The target is a bacterial SCP2 domain-containing protein, possibly just one domain of it, and the starting design is a helical minibinder of 81 residues. All structures and changes in binding described here are computed, not measured.

Target sequence: MRDLFTEEWMKTLKQLGSDLPSIDISITCQYEISGAPQGKVRYYIEIEKGKIADAELGKHPSPNCSISTTYKEVSSILQQEKSLAASFMQGNFKIDGEYEKYLLTMSAIRSTKEWLNMQQALMTL

Starting design: NKEKRKEIKELLLFLAALFARAFGNDIFYKAYKKIEEIEDEEIEKEEKYFISYFKKAEKYSKKFKREKRLIESIMKYIEKQ

The predicted pose of the binder on its target:
């Protein structure tokens, strides 16, 4: 299992995410991940018309929603060992802010083959 | 199409999860597991059953909960697809 949320991981996410198909979905998601090897990780993803326009470590000034979870949980989800819905149901994946927007728009994006391919590529770093 | 089936399945899983969290009832955890086991190709056949199931479950709730509008919004979205 390669380390998540390194500078290289974020750079690759941004690169691959810029090649995603255009769809009429724009959302900025803030992530707060506890329990990583590097401690607490904060990063954000700006999605503009289905593409990742920006992805950086740190805090975004005005995200649509904020996600709080653990490194273990996110690792399990990305490896497809656990569904995001299961993590949410168990209270291990918390969504604040524009909650409905997150659930509906991100379900559409995550269901594309291009997103799934990007996710798999990120796990092989 | 294949991607739409995946989207619908994920939204049905979120519905079951929302009911399980809002009402604390093992029956909704069981519904979650049943949806999870459905093959993507079969989700369209099962969609109406689960929407009816969740509508019935919502109808018999006498308590007003903050997730109720979200649940209704998700169900309306699925029905339009």
């Amino acid at each position: 299992m390669r380390d998540l949320f390194t500078e290289e991981w974020m750079k690759t996410l941004k690169q691959l995410g810029s090649d995603l198909p255009s769809i009429d979905i724009s959302i900025t998601c803030q992530y707060e991940i506890s329990g990583a090897p590097q401690g607490k990780v904060r990063y954000y993803i700006e999605i503009e018309k289905g593409k990742i326009a920006d992805a950086e470590l740190g805090k975004h000034p005005s995200p649509n929603c904020s996600i709080s979870t653990t490194y273990k949980e996110v690792s399990s989800i990305l490896q497809q060992e656990k569904s995001l819905a299961a993590s949410f149901m168990q209270g291990n994946f918390k969504i604040d802010g524009e909650y409905e927007k997150y659930l509906l728009t991100m379900s559409a994006i995550r269901s594309t083959k291009e997103w799934l391919n990007m996710q798999q590529a990120l796990m092989t770093l | 199409n294949k991607e739409k089936r995946k989207e619908i399945k994920e939204l049905l899983l979120f519905l079951a999860a929302l009911f399980a969290r809002a009402f604390g009832n093992d029956i909704f955890y069981k519904a979650y597991k049943k949806i999870e086991e459905i093959e993507d190709e079969e989700i369209e056949k099962e969609e109406k059953y689960f929407i009816s199931y969740f509508k019935k479950a919502e109808k018999y709730s006498k308590k007003f909960k903050r997730e109720k509008r979200l649940i209704e919004s998700i169900m309306k979205y699925i029905e339009k697809q």

The binder lays its first helix across a largely helical face of the target. Binder Phe14 sits among target Leu84, Ala85, Phe88 and Leu103, with binder Leu11 against target Leu104 and Ser107. The second helix reaches the target around Met89, and the fourth meets target Tyr99, Glu100, Leu103 and Leu104.

Each design mutates the binder and is compared with the parent sequence, meaning the best one so far.

## Design 1: positions 11 and 13

Do Leu11 to Arg and Leu13 to Met together improve predicted binding?

Result: No, they bring a large regression. In the first helix, Leu11 rests against target Leu104 and Ser107, whereas Arg only grazes Leu104. Position 13 stays peripheral, and binder Phe14 loses contact with target Phe88. A charge beside a hydrophobic patch is a plausible cause, but the two mutations cannot be separated here. Neither is kept.

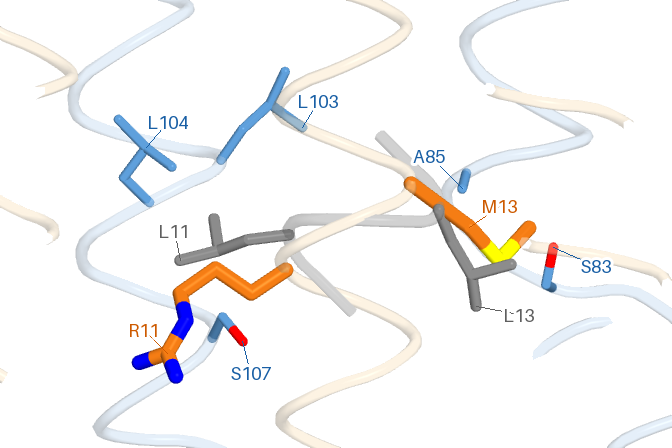
Leu11 to Arg and Leu13 to Met near target Ser83, Ala85, Leu103, Leu104 and Ser107, with old side chains gray, new ones orange and target residues blue. Here and below, any dashes link polar atoms that lie close in one sampled model; some don't hold up in repeat predictions, and the text doesn't count them.

## Design 2: position 6

Does Lys6 to Arg loosen the binder's modelled hold on the target?

Result: No, the predicted hold becomes firmer. Lys, early in the first helix, leans on target Ser111. Arg hydrogen-bonds to that residue's backbone and reaches target Leu116, though these contacts need not be the cause of the gain. This becomes the parent sequence.

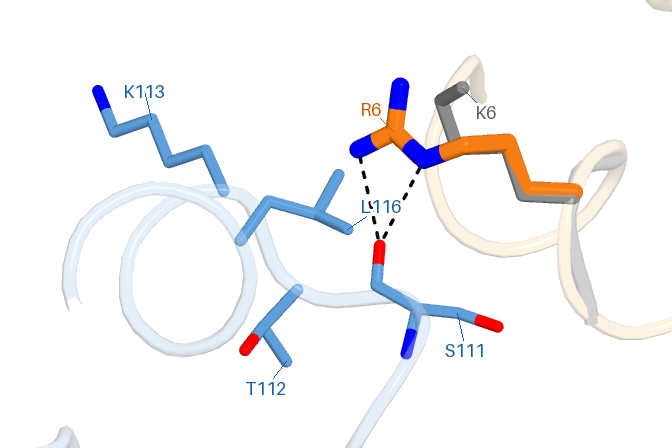
Lys6 to Arg beside target Ser111, Thr112, Lys113 and Leu116.

## Design 3: position 11

Is Leu11 to Tyr predicted to enhance affinity, reduce it or leave it alone?

Result: It is predicted to reduce affinity. Tyr retains contact with target Leu104 and Ser107, adds Leu103, and hydrogen-bonds to the backbone of both leucines. The added contacts bring no benefit, perhaps because the bulky ring fits less well. Leu stays.

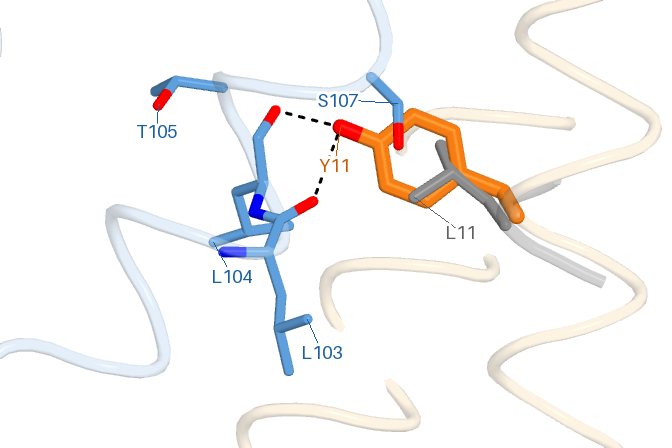
Leu11 to Tyr beside target Leu103, Leu104, Thr105 and Ser107.

## Design 4: position 7

Does Glu7 to Phe make this a weaker binder in the model?

Result: Yes, it is predicted to be much weaker. Phe still touches target Ser107 and Ala108, but the backbone hydrogen bond from this first-helix position to target Ser111 disappears. Binder Glu3, Leu11 and Arg21 also lose contacts. A large nonpolar ring may sit poorly among these serines, and Glu is retained.

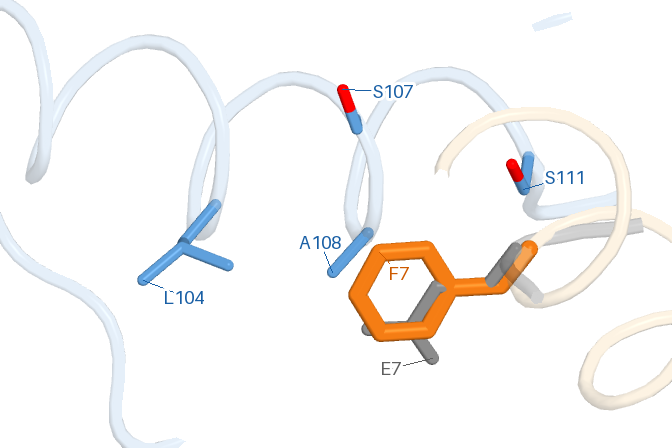
Glu7 to Phe beside target Leu104, Ser107, Ala108 and Ser111.

## Design 5: position 21

Does Arg21 to Phe represent an improvement in computed binding?

Result: No, it is a large regression. Arg, late in the first helix, lies against target Phe88 and Met89 and hydrogen-bonds to the Phe88 backbone. With Phe, the binder cannot be placed reliably, so there are no new contacts to interpret. The rigid ring may be hard to accommodate. The mutation is dropped.

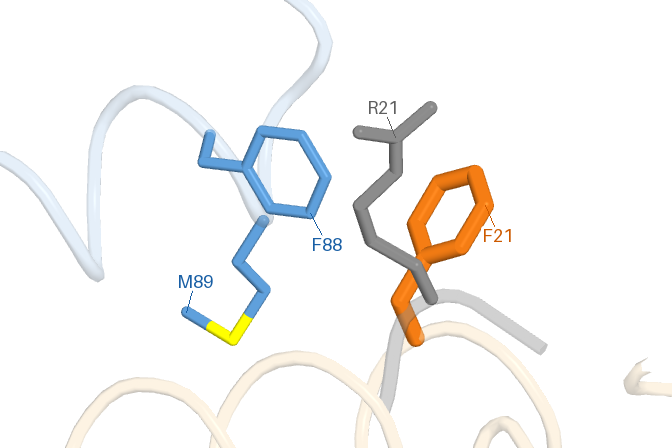
Arg21 to Phe with target Phe88 and Met89.

## Design 6: position 70

Does Leu70 to Ala reduce how well the binder is expected to hold on?

Result: No, the expected hold is firmer. Leu, in the fourth helix, touches target Tyr99, Glu100 and Leu103, and Ala gives up Leu103. Elsewhere, binder Glu10 gains a hydrogen bond to target Ser107 as binder Glu7 loses touch with it. A smaller side chain may let the helices settle more comfortably. Ala70 joins Arg6 in the parent sequence.

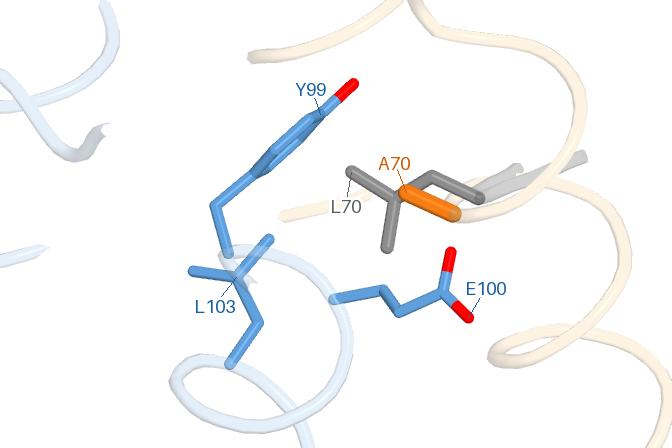
Leu70 to Ala beside target Tyr99, Glu100 and Leu103.

## Design 7: position 11

How does Leu11 to Met rate for predicted affinity: enhancing, reducing or neutral?

Result: Strongly affinity-reducing, by prediction. Met touches target Leu104 and Ser107 just as Leu does, so the contacts do not explain the drop. Alongside the Tyr result, this suggests that the compact, branched shape of Leu matters. Leu remains.

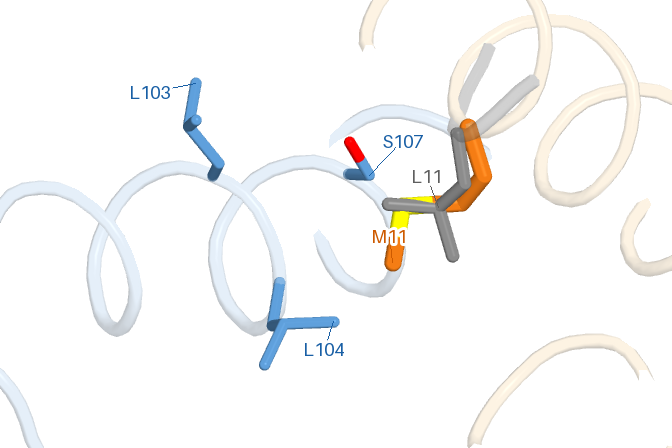
Leu11 to Met beside target Leu103, Leu104 and Ser107.

## Design 8: position 29

Does Tyr29 to Phe weaken modelled binding?

Result: No, predicted binding is essentially unchanged. Either ring reaches from the second helix to target Met89, so the hydroxyl appears dispensable. The parent sequence keeps Tyr.

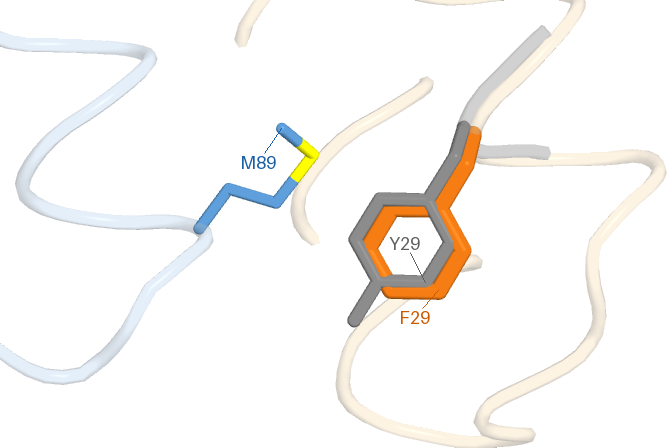
Tyr29 to Phe beside target Met89.

## Design 9: position 6

Is Arg6 to Ser an improvement in predicted binding?

Result: No, it is neither better nor worse. Ser only brushes target Ser111, giving up Arg's hydrogen bond and its reach to target Leu116. Those contacts therefore seem unnecessary, although binder Glu3 may compensate with a new backbone hydrogen bond to Ser111 as Glu7 loses its own. Arg stays.

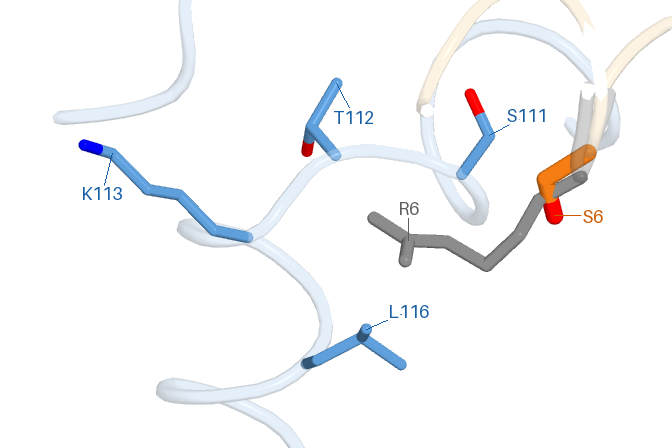
Arg6 to Ser near target Ser111, Thr112, Lys113 and Leu116.

## Design 10: position 32

Does Tyr32 to His lessen the computed hold on the target?

Result: No, the computed hold is about the same. Tyr, in the second helix, touches target Ala85, Ala86 and Met89 and hydrogen-bonds to Ser83 and the Ala86 backbone. His retains only the packing against Ala86 and Met89, suggesting that the hydrogen bonds add little. His is not adopted.

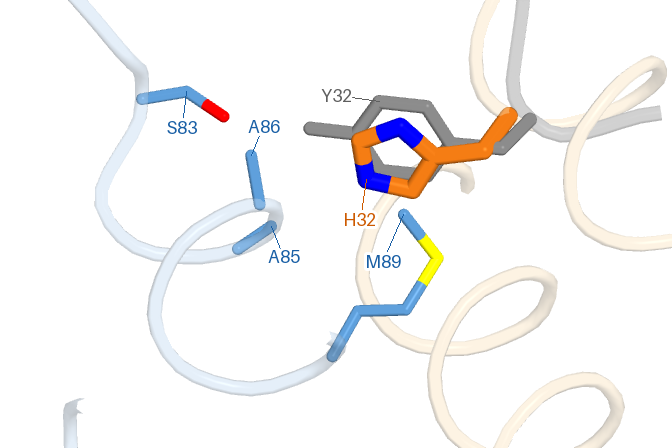
Tyr32 to His near target Ser83, Ala85, Ala86 and Met89.

## Design 11: position 6

In the model, is Arg6 to Thr affinity-enhancing, affinity-reducing or affinity-neutral?

Result: Affinity-neutral in the model. Thr rests against target Ser111 without Arg's hydrogen bond or its contact with target Leu116. Since both small residues match Arg, its advantage over Lys is not explained by those contacts. Arg is retained.

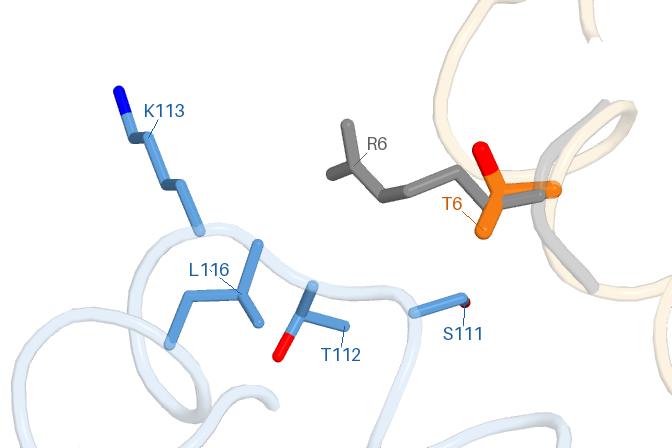
Arg6 to Thr near target Ser111, Thr112, Lys113 and Leu116.

## Design 12: position 17

Does Ala17 to Glu make for a weaker predicted binder?

Result: Yes, a far weaker one by prediction. Ala, in the first helix, lies against target Phe88 and Met89. Glu keeps both and hydrogen-bonds to the Met89 backbone, but binder Ala20 and Arg21 lose contact with Met89. A larger, polar group probably crowds this hydrophobic spot. Ala stays.

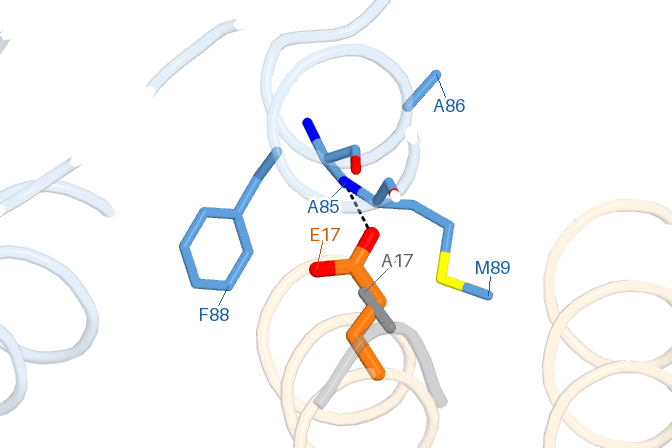
Ala17 to Glu beside target Ala85, Ala86, Phe88 and Met89.

## Design 13: positions 3 and 32

Do Glu3 to Asp and Tyr32 to Phe together improve modelled binding?

Result: Yes, the model shows an improvement. Like Glu, Asp at the start of the first helix touches target Thr112, hydrogen-bonds to the Lys113 backbone and sits near the similarly charged Glu114. Phe32 still covers target Ala85, Ala86 and Met89 but lacks Tyr's hydrogen bonds. The contacts do not explain the gain, and neither mutation can be credited alone. Both enter the parent sequence.

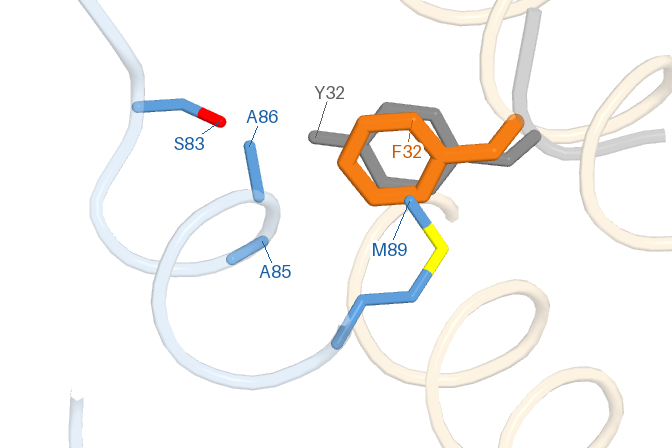
Tyr32 to Phe near target Ser83, Ala85, Ala86 and Met89.

## Design 14: position 17

Does Ala17 to Asn reduce the binder's expected hold?

Result: Yes, the expected hold is greatly reduced. Asn still meets target Phe88 and Met89, but binder Arg21 loses Met89, and binder Ser73 loses its packing and hydrogen bond with target Glu100. Because Asn is neutral, size or polarity seems a better explanation at this position than charge alone. Ala is kept.

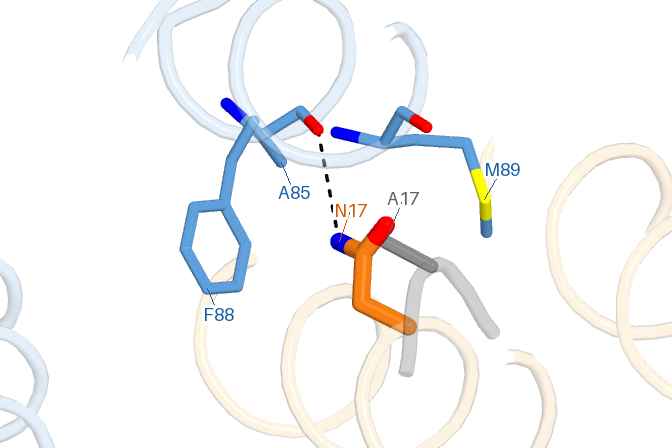
Ala17 to Asn beside target Ala85, Phe88 and Met89.

## Design 15: position 39

Would Glu39 to Pro be predicted to raise, lower or preserve affinity?

Result: Predicted affinity is preserved. Neither residue makes lasting contact with the target, and this binder loop apparently tolerates the rigidity of Pro. The parent sequence is unchanged.

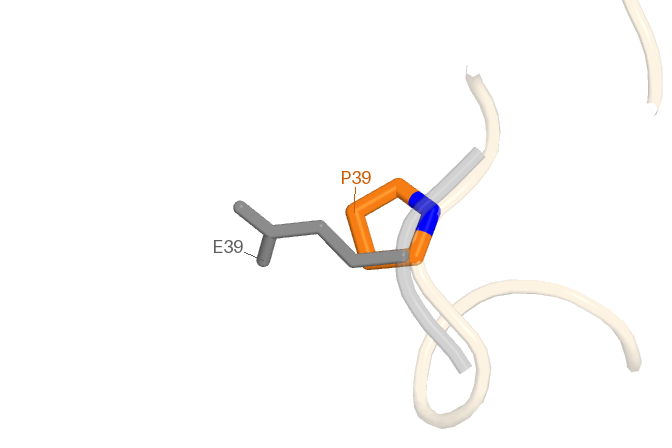
Glu39 to Pro, with no target residue near enough to draw.

## Design 16: positions 59 and 74

Do Lys59 to Tyr and Ile74 to Met together weaken computed binding?

Result: Yes, computed binding is weaker. Position 59, in the third helix, has no consistent target contact with either residue. In the fourth helix, Ile74 touches target Leu104, and Met adds Leu103. The extra contact does not explain the decline, and either mutation could be responsible. Both are dropped.

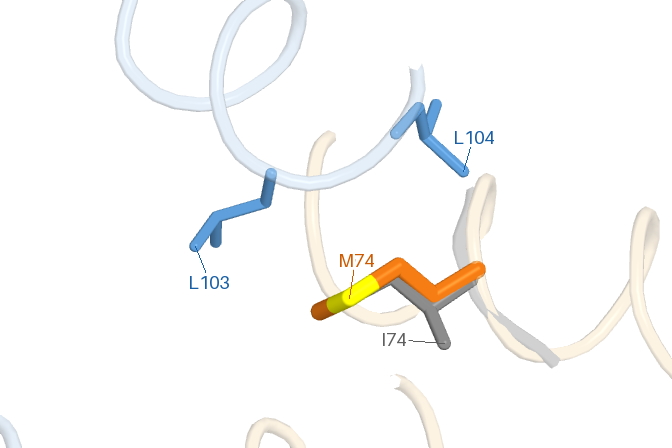
Ile74 to Met beside target Leu103 and Leu104.

## Design 17: positions 30 and 80

Are Lys30 to Glu and Lys80 to Ser, taken together, a predicted improvement?

Result: No, predicted binding is neither better nor worse. These positions, in the second and fourth helices, do not steadily engage the target before or after, which probably explains the tolerance for lost positive charge. Both lysines stay.

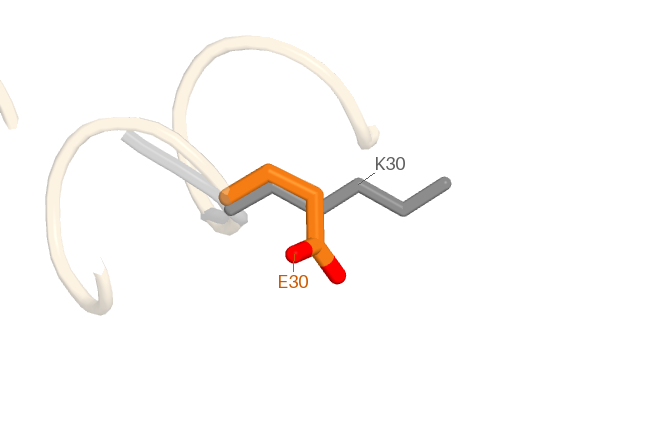
Lys30 to Glu, with no target residue within drawing range.

## Design 18: position 21

Does Arg21 to Leu loosen the modelled hold?

Result: No, the modelled hold is largely unaffected. Leu retains contact with target Phe88 and Met89 without Arg's hydrogen bond to the Phe88 backbone. Neither that bond nor the charge seems essential, so the earlier trouble with Phe more likely reflects its shape. Arg remains.

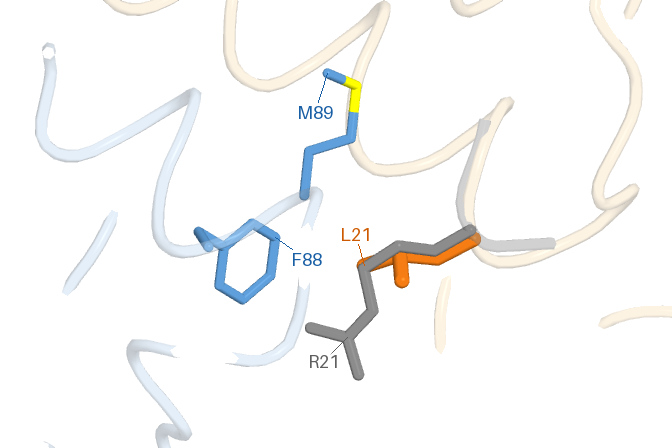
Arg21 to Leu beside target Phe88 and Met89.

## Design 19: position 7

Where does Glu7 to His fall in predicted affinity: enhancing, reducing or neutral?

Result: Neutral, by prediction. His preserves Glu's contact with target Ala108 and the backbone hydrogen bond to Ser111. It adds contact with target Ser107 and hydrogen bonds to the Leu104 and Ala108 backbones, while binder Arg6, Leu11 and Phe14 lose some packing. Compared with Phe, this suggests that a ring is acceptable if it is polar. Glu stays.

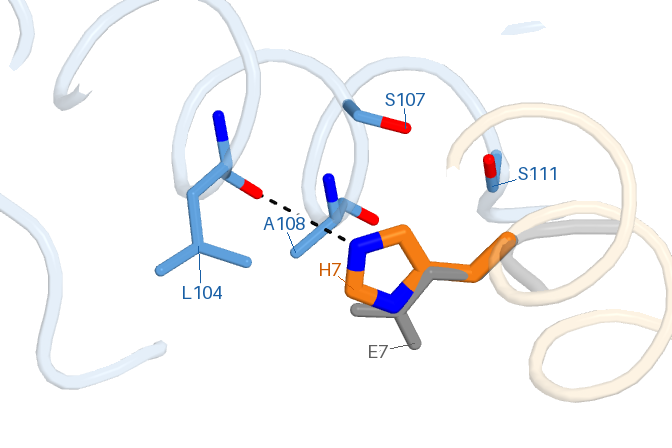
Glu7 to His beside target Leu104, Ser107, Ala108 and Ser111.

## What the target wants

The best sequence overall is design 13, which carries Glu3 to Asp, Lys6 to Arg, Tyr32 to Phe and Leu70 to Ala. Its predicted binding is far better than the starting design's, and its interface is modelled with confidence.

Final design: NKDKRREIKELLLFLAALFARAFGNDIFYKAFKKIEEIEDEEIEKEEKYFISYFKKAEKYSKKFKREKRAIESIMKYIEKQ

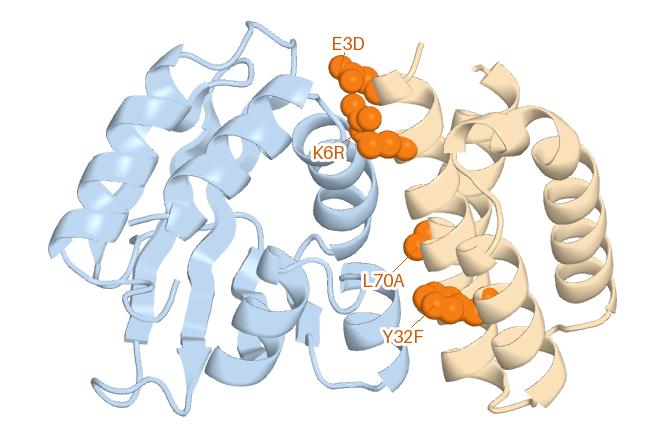
The whole final complex, with the target pale blue, the binder pale orange and side chains that differ from the start as orange spheres.

The predictions favor a close hydrophobic fit along the binder's first helix, with Leu11 against target Leu104 and tiny Ala17 against target Phe88 and Met89. Binder Phe14 and Leu18 also lie on this patch, though neither is varied. Binder position 21 accepts Arg or Leu, position 7 accepts polar Glu or His, and position 6 does equally well with Arg, Ser or Thr.

On the flanks, the predictions accept rings at binder positions 29 and 32 near target Met89, with no need for a hydroxyl, and favor Ala over Leu at binder position 70 beside target Tyr99. In the final model, binder Arg66 forms a salt bridge with target Asp96 and binder Ser73 hydrogen-bonds to target Glu100, but neither is tested by mutation.

The predictions argue against replacing Leu11, putting larger polar residues at position 17, or placing Phe at 7 or 21. Across these designs, extra hydrogen bonds are a poor guide to predicted binding, and side-chain fit appears to matter more.